User: The target is the flagellar assembly factor FliW from Paludibaculum, or possibly one domain of it: MQAIQTAYFGEVSFPEASVIRFERGLPGFEHETAFVSISREDCAPLIFLQSLATPKLCFVTMSVLPLCAGYQIDMQPDELSALRLPADCKPGIGSEFACLAIISVGEDGPPTANLMAPLVIHVPGSRAVQIIQADPAYQLRHPIGGPACS
The starting design is a 68-residue minibinder: MITSIELINDDGVYIIILIDEENDETITLEYDTKEEYKEGIRYLREEADDISDILKLALYLYEVFYLN

This is the structural model for those sequences.
């Protein structure tokens, strides 16, 4: 069991095996390679990805599926390589792959979800990568509470 | 400061429970109609000062995905 301090949740304890590794980092956060997920029943459906290194860095996310039930992961070979998976792997959302959209709250309008660049977690390997989807239906700032993406 | 919110919407029962775990305090808000309950949730999300931005986001998502 490890423990870290967090800005929003105080001290959080977790087993080392539960650490999610972004081995290539995230765009804009290239040195942030280790996160833990935090869930609370009163904050459903939110999933918080808390940096192990940086107490104030926490991504607010949720599964893409409530936002877009037909959401399909389409990973490029370099994105699969970031998960240490073969280039011919066909990831599907389920028990082995989670697909999370980062949520943003701005001054104007509803909260938005980044459906264009979701975080894909390979659960058995505890590795994640931010991917880029080519389908124009997957919006960078998808309004939450607006029309569902099919 | 409110640290937890319980939302009850079951068979005409409309209750919001606001919990301050650090001070062991609880506020129970009961509403007569679903419309008043929705307005209460909106007020907490938009106007309340003692509720964190994370809990306010969670209230918004509750309205979107669970309350209809």
């Amino acid at each position: 069991m490890q423990a870290i301090q967090t800005a929003y949740f105080g001290e959080v304890s977790f087993p080392e095996a539960s650490v999610i590794r972004f081995e290539r980092g995230l765009p804009g956060f290239e040195h942030e390679t280790a996160f833990v997920s935090i869930s609370r029943e009163d904050c459903a459906p939110l999933i918080f990805l808390q940096s192990l290194a940086t107490p104030k860095l926490c991504f607010v996310t949720m599964s893409v599926l409530p936002l877009c039930a037909g959401y399909q992961i389409d990973m490029q070979p370099d994105e699969l390589s970031a998960l240490r998976l073969p280039a011919d792997c066909k990831p599907g959302i389920g028990s082995e792959f989670a697909c999370l959209a980062i949520i943003s709250v701005g001054e104007d309008g509803p909260p938005t979800a980044n459906l264009m660049a979701p975080l894909v977690i390979h659960v058995p390997g505890s590795r994640a990568v931010q991917i880029i989807q080519a389908d124009p239906a997957y919006q960078l700032r998808h309004p939450i509470g607006g029309p569902a993406c099919s | 400061m409110i640290t937890s919110i319980e939302l009850i919407n079951d068979d005409g029962v409309y209750i919001i429970i606001l919990i301050d775990e650090e001070n062991d305090e609880t506020i129970t808000l009961e509403y007569d109609t679903k419309e008043e309950y929705k307005e209460g949730i909106r007020y907490l999300r938009e106007e309340a000062d003692d509720i964190s931005d994370i809990l306010k986001l969670a209230l918004y998502l509750y309205e979107v995905f669970y309350l209809n």
How does it sit on the target?

Reply: All structures and outcomes here are computed predictions, and none has been confirmed by experiment. The binder lays its second helix across a largely hydrophobic surface. Its Ile54 meets the target's Tyr8 and Phe48, Leu57 nestles among Leu46, Ile103, Val105 and Pro111, and Ala58 lies against Cys43. Further along, binder Tyr60, Leu61 and Phe65 gather around the target's Ile144, with Val64 beside Gly145. At the edge, Thr3 and Ser4 of the binder's first strand hydrogen-bond to the target's Arg40 and Asp42, respectively.

User: How does Leu57→Ile alter the binder's interaction with the target?

Reply: The predicted interaction is diminished, so Leu57 stays. Leucine fills the hollow lined by the target's Leu46, Ile103, Val105 and Pro111, whereas the isoleucine variant has no reliable placement. Isoleucine is equally hydrophobic but branches nearer the backbone, which suggests that shape matters here.

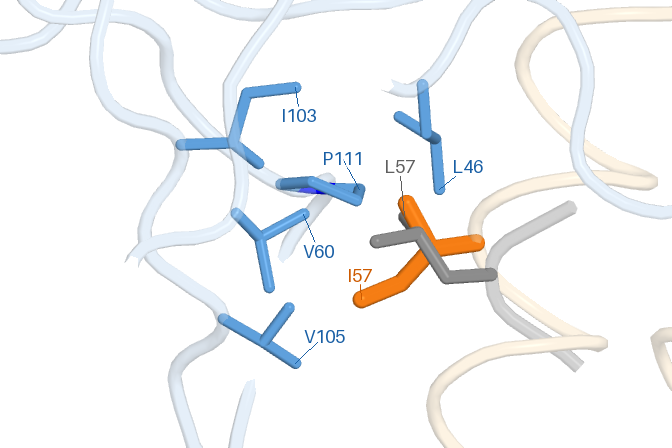
Leu57→Ile near target Leu46, Ile103, Val105 and Pro111, with the old side chain gray, the new one orange and target residues blue. The close-ups each come from a single predicted structure, whose polar contacts are dashed; some don't hold up in repeat predictions, and the text doesn't count them.

User: If Ile27→Thr and Leu55→Gln were adopted, would they be worth keeping?

Reply: Yes, predicted binding improves, and both enter the working design. Position 27, on the binder's third strand, has no consistent target contact either way. Leu55 only grazes the target's Arg40, Asp42 and Cys43, and Gln55 makes no lasting contact in this variant. A polar side chain may suit that charged rim, but the contacts don't explain the gain, and neither replacement can take the credit alone.

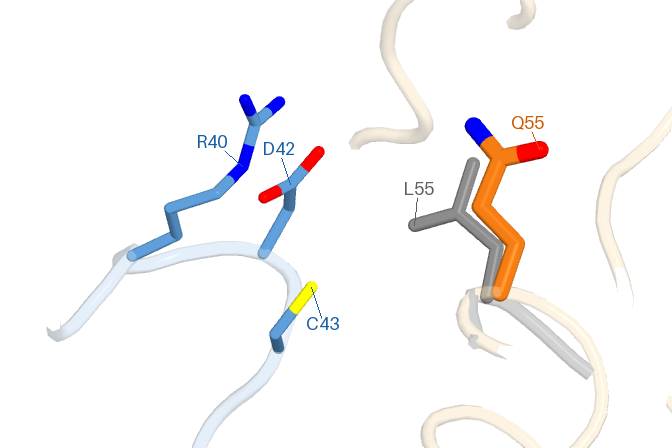
Leu55→Gln beside target Arg40, Asp42 and Cys43.

User: Do Ser4→Gly and Ile54→Gln confer improved recognition of the target?

Reply: No, predicted recognition worsens greatly, and the pose becomes uncertain. In the working design, Ser4 just brushes the target's Asp42, while Ile54 rests on Tyr8 and Phe48. Glutamine brings a polar amide to those aromatic rings and glycine may loosen the strand, so either could contribute. Both are discarded.

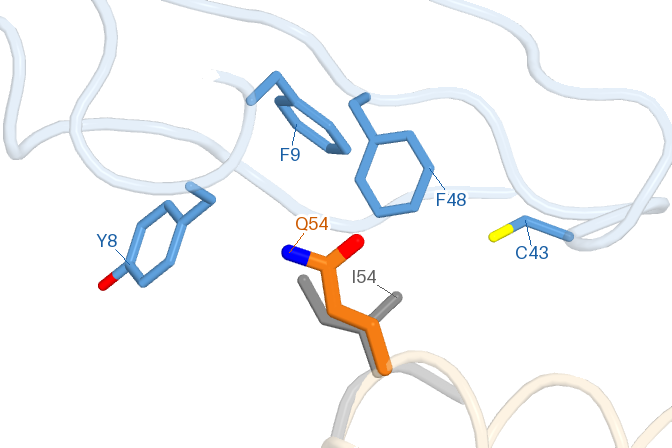
Ile54→Gln laid onto the earlier pose, with target Tyr8, Phe9, Cys43 and Phe48.

User: What happens when the binder carries Leu61→Ala?

Reply: Binding is expected to deteriorate, so Leu61 remains. Leucine spans the target's Pro45, Leu46 and Ile144, but alanine reaches only Pro45. Its methyl group probably leaves a gap in the middle of the hydrophobic interface.

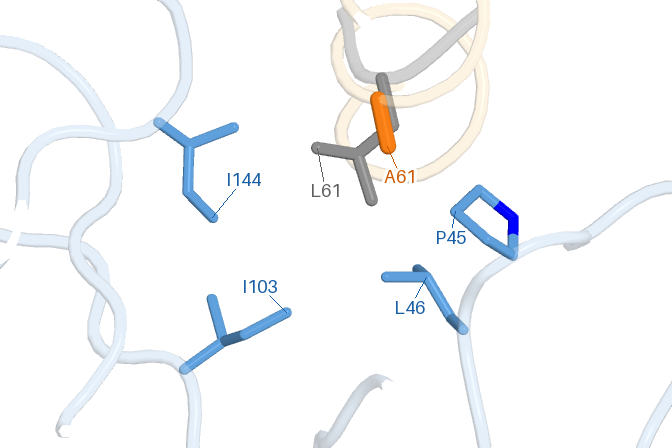
Leu61→Ala among target Pro45, Leu46, Ile103 and Ile144.

User: How do Leu57→Met and Phe65→Met alter the interaction?

Reply: It is greatly diminished in the prediction, with no dependable pose, and neither is kept. Leu57 ordinarily contacts the target's Leu46, Val105 and Pro111, and Phe65 covers Met62, Pro66 and Ile144. Flexible methionine is hydrophobic, yet may reproduce neither leucine's fork nor phenylalanine's flat face.

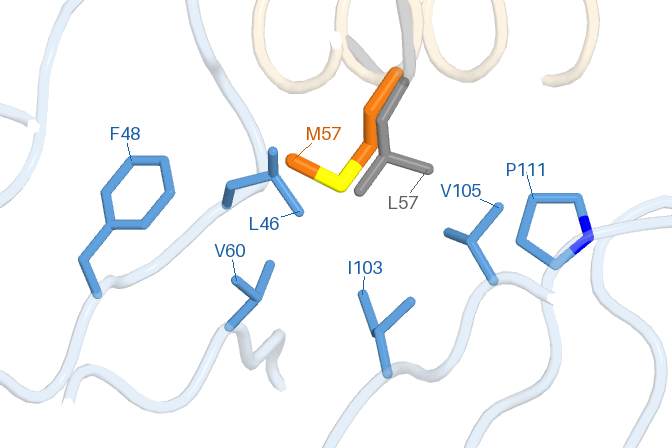
Leu57→Met placed on the earlier pose, near target Leu46, Ile103, Val105 and Pro111.

User: Would Leu57→Ile together with Ala58→Asn be worth keeping?

Reply: No, predicted binding declines sharply, and the binder's position is unresolved. The isoleucine was already unfavorable alone. Asparagine adds bulk and polarity where little Ala58 sits against the target's Cys43, which could deepen the loss, though it is not tested by itself.

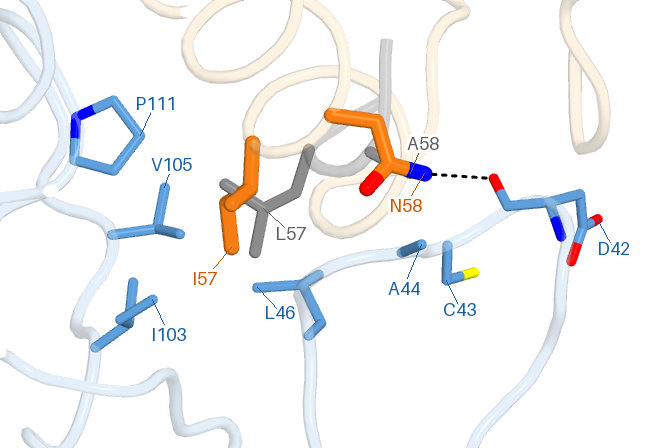
Leu57→Ile and Ala58→Asn near target Cys43, Leu46, Val105 and Pro111.

User: Do Ser4→Arg and Leu57→Trp improve recognition?

Reply: No, modelled recognition is far worse, so both are dropped. Arginine could in principle pair with the target's Asp42, which Ser4 skims, but no trustworthy pose emerges to show it. Tryptophan may be too large for leucine's place among Leu46, Val105 and Pro111. The arginine's own effect is unknown.

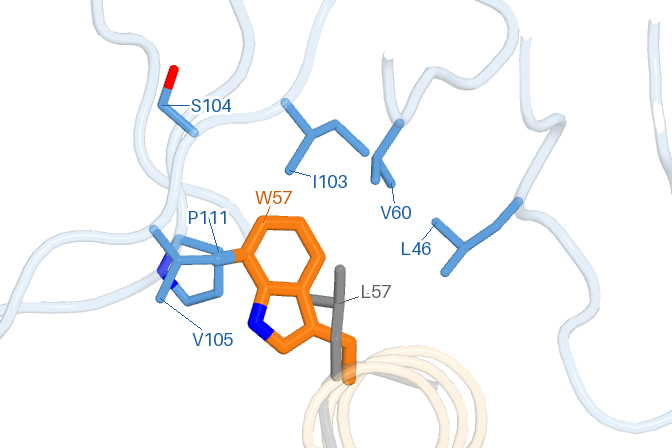
Leu57→Trp among target Leu46, Val60, Ile103, Val105 and Pro111.

User: What happens with Glu47→Asn and Ile54→Ser?

Reply: Predicted binding deteriorates severely, without a well-defined complex, and the working design stands. Glu47, in the binder's first helix, makes no regular target contact. Serine is the likelier culprit, being too small and polar to cover the target's Tyr8 and Phe48 as Ile54 does, although the pair cannot be separated.

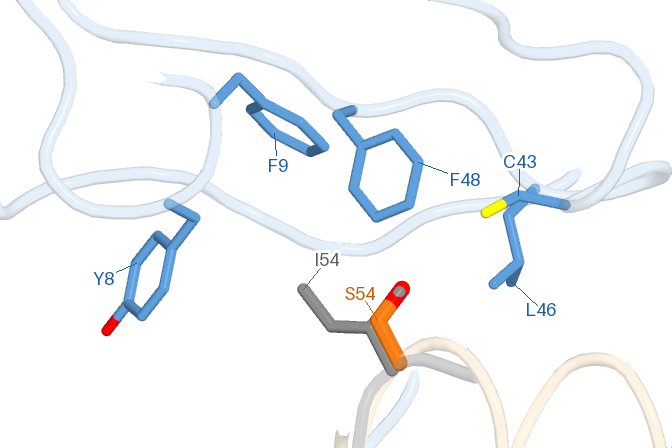
Ile54→Ser overlaid on the earlier pose, with target Tyr8, Phe9 and Phe48.

User: How do Leu57→Phe and Phe65→Leu alter the interaction?

Reply: The computed interaction is much diminished and the pose is in doubt, so neither is retained. The swap preserves composition, but puts a rigid ring by the target's Leu46, Val105 and Pro111 while removing one from Met62, Pro66 and Ile144. These sites appear to need particular shapes as well as hydrophobicity.

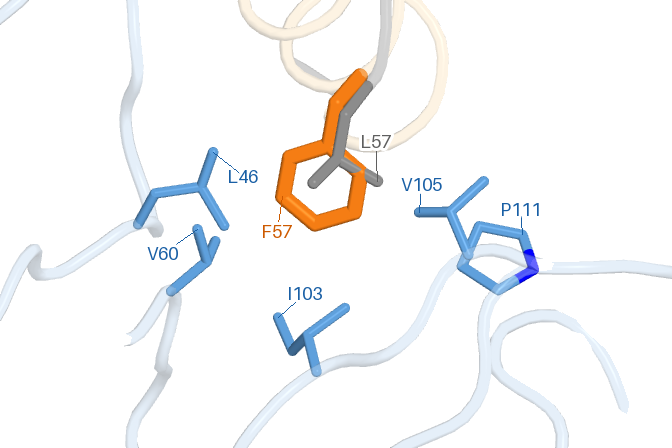
Leu57→Phe set on the earlier pose, near target Leu46, Ile103, Val105 and Pro111.

User: If Tyr60→Trp were adopted, would it be worth keeping?

Reply: No, predicted binding declines. Tyr60 lies against the target's Pro111 and Ile144 and hydrogen-bonds to the Ile144 backbone. With tryptophan the binder takes a different pose, and the new ring meets Cys43 and Leu46 instead. The larger ring, which lacks tyrosine's hydroxyl, seems unable to preserve the original fit.

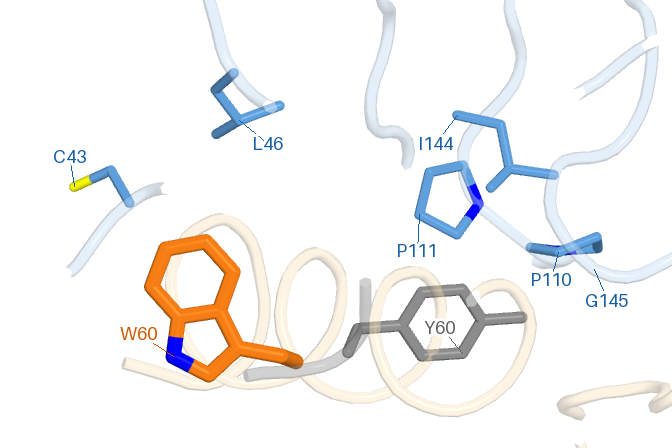
Tyr60→Trp with target Cys43, Leu46, Pro111 and Ile144.

User: Does Phe65→Thr improve recognition?

Reply: No, predicted recognition worsens drastically, and no convincing pose remains. Short, partly polar threonine presumably cannot cover the target's Met62, Pro66 and Ile144 as the ring does. This lone replacement shows how much the prediction depends on Phe65, which stays.

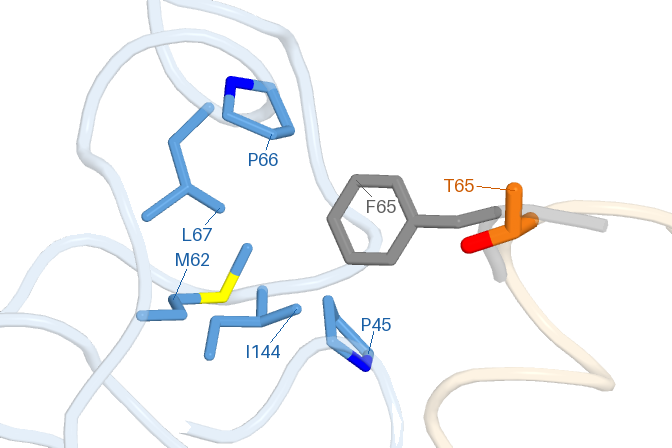
Phe65→Thr laid onto the earlier pose, near target Met62, Pro66, Leu67 and Ile144.

User: What happens when the binder carries Leu7→Lys?

Reply: Binding is predicted to improve, and Lys7 joins the working design. Leu7, on the first strand, has no persistent target contact, whereas lysine hydrogen-bonds to the backbone of the target's Asp42. Its long, amine-tipped side chain supplies a donor that leucine lacks, which plausibly accounts for the gain.

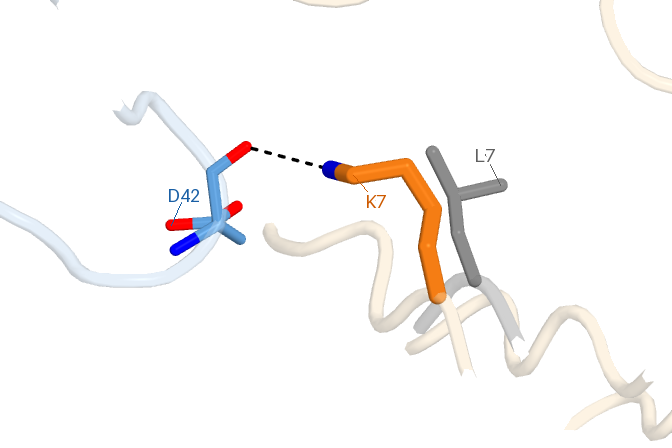
Leu7→Lys beside target Asp42.

User: How do Ile54→Thr and Phe65→Glu alter the interaction?

Reply: The predicted interaction is greatly diminished, and both are rejected. Thr54 still touches the target's Phe48, but Glu65 gives up the ring's contacts with Met62, Pro66 and Ile144. Binder Leu61 picks up Met62, evidently without compensating. A carboxylate probably suits this nonpolar patch poorly, though the more polar Thr54 may share the blame.

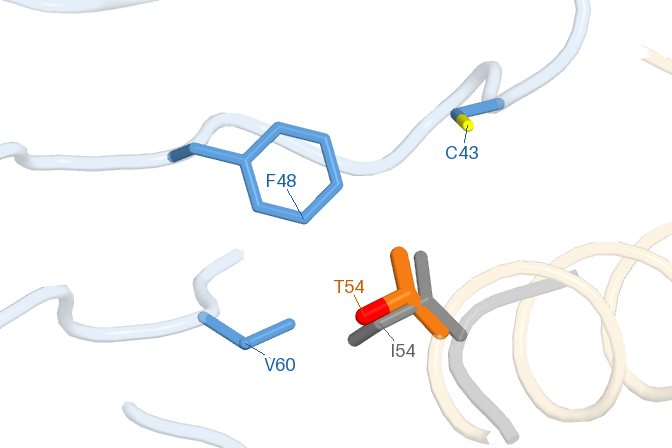
Ile54→Thr near target Cys43, Phe48 and Val60.

User: Would Leu61→Met and Phe65→Leu be worth keeping?

Reply: No, modelled binding declines. Met61 keeps the target's Pro45, Leu46 and Ile144 and adds Pro111, while binder Tyr66 gains Pro45. However, Leu65 holds only Met62, letting go of Pro66 and Ile144, and binder Leu57 loses Ile103. The reduced coverage at position 65 may outweigh the additions, but methionine is not tested alone.

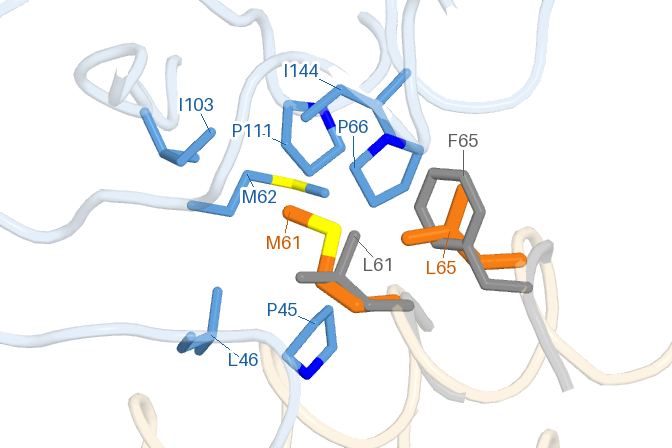
Leu61→Met and Phe65→Leu among target Pro45, Leu46, Met62, Pro66, Pro111 and Ile144.

User: Do Ile54→Leu and Val64→Ile improve recognition?

Reply: No, predicted recognition worsens, so Ile54 and Val64 remain. Leu54 adds the target's Phe9 to Phe48, and Ile64 adds Ile144 to Gly145, yet binder Leu57 loses touch with Ile103. These conservative replacements may nudge the helix out of its best seating. New contacts do not guarantee a better fit.

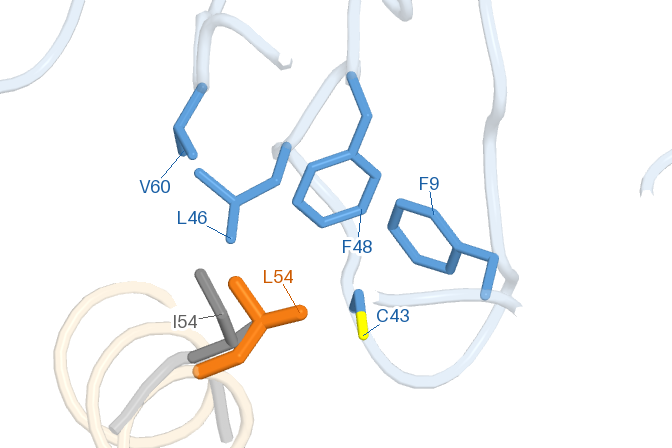
Ile54→Leu near target Phe9, Cys43, Leu46 and Phe48.

User: What happens with Ser4→Lys and Asp53→Pro?

Reply: Binding is expected to improve, and both pass into the working design. Ser4's hydrogen bond to the target's Asp42 gives way to Lys4 lying against that residue, and binder Ile5 loses its backbone hydrogen bond there. Position 53 makes no sustained contact before or after, but binder Tyr66 now rests on the target's Ala44 and Pro45. Lysine may complement the acidic rim, and proline may steady the start of the helix. Their separate contributions are unknown.

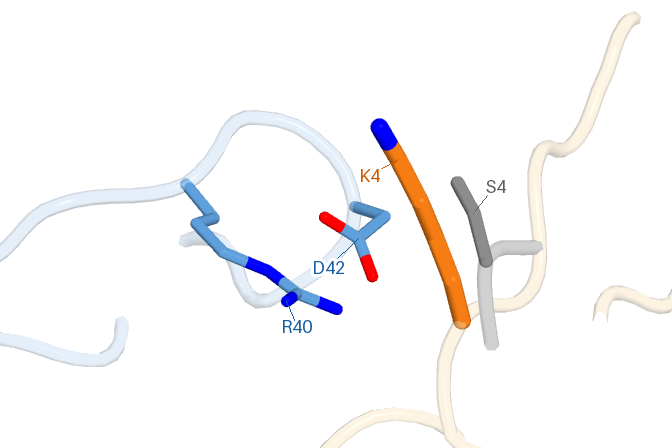
Ser4→Lys beside target Arg40 and Asp42.

User: How does Ile5→Lys alter the interaction?

Reply: The predicted interaction is greatly diminished, with no credible pose, so Ile5 is retained. It scarcely reaches the target's Asp42, so contacts don't explain the loss. Strand side chains alternate in direction, and this isoleucine may support the binder's own core, where a charge would be disruptive.

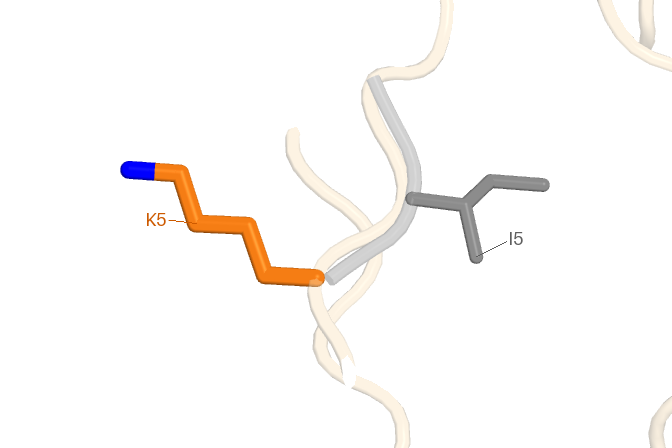
Ile5→Lys placed on the earlier pose, with no target residue close enough to be drawn.

User: If Phe65→Lys were adopted, would it be worth keeping?

Reply: No, predicted binding declines. Lysine maintains none of phenylalanine's contacts with the target's Met62, Pro66 and Ile144, and binder Tyr66 also comes away from Ala44 and Pro45. The ring apparently helps hold this whole end of the helix in place.

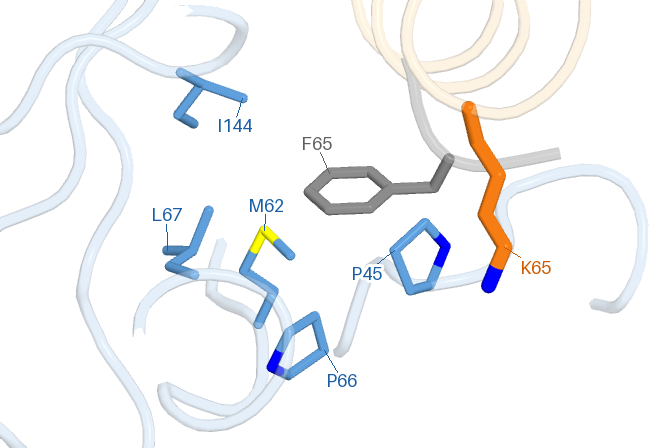
Phe65→Lys near target Pro45, Met62, Pro66, Leu67 and Ile144.

User: Which design comes out best overall?

Reply: It is the working design carrying Ser4→Lys, Leu7→Lys, Ile27→Thr, Asp53→Pro and Leu55→Gln: MITKIEKINDDGVYIIILIDEENDETTTLEYDTKEEYKEGIRYLREEADDISPIQKLALYLYEVFYLN

Its predicted binding is far better than that of the starting design, and its interface is modelled with confidence. The central hydrophobic residues are unchanged. At the rim, binder Gln55 now hydrogen-bonds to the target's Asp42, and binder Glu21 forms a salt bridge with Arg40.

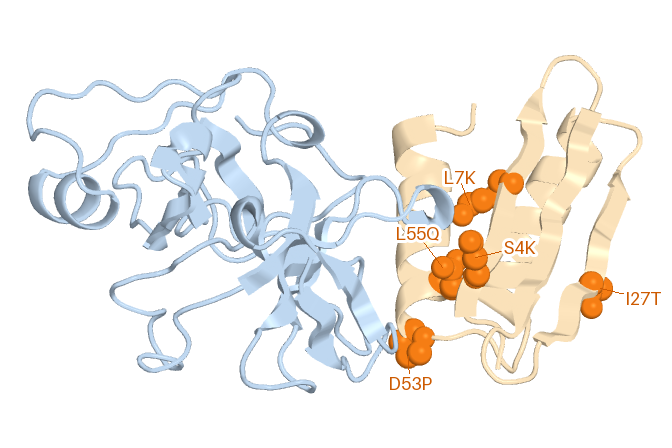
The whole final complex, with the target pale blue, the binder pale orange and side chains that differ from the start as orange spheres.

User: What does this target want from a binder?

Reply: The predictions favor a helix with closely fitted hydrophobic side chains. That means isoleucine at binder position 54 for the target's Tyr8 and Phe48, leucine at 57 for the hollow around Leu46 and Val105, and leucine at 61 to bridge Pro45, Leu46 and Ile144. They favor tyrosine at 60 for its hydrogen bond to the Ile144 backbone, and phenylalanine at 65 over Met62, Pro66 and Ile144. Small Ala58 and Val64 also appear worth preserving, though they were only replaced alongside other residues.

Around the target's Asp42, the predictions favor polar partners, most clearly lysine at binder position 7. Lys4 and Gln55 fit that picture, but each arrived with a second replacement. What they disfavor is shrinking, enlarging or reshaping the helix's anchors, putting polar or charged groups on the hydrophobic face, and replacing Ile5 with lysine merely because it lies near the acidic rim.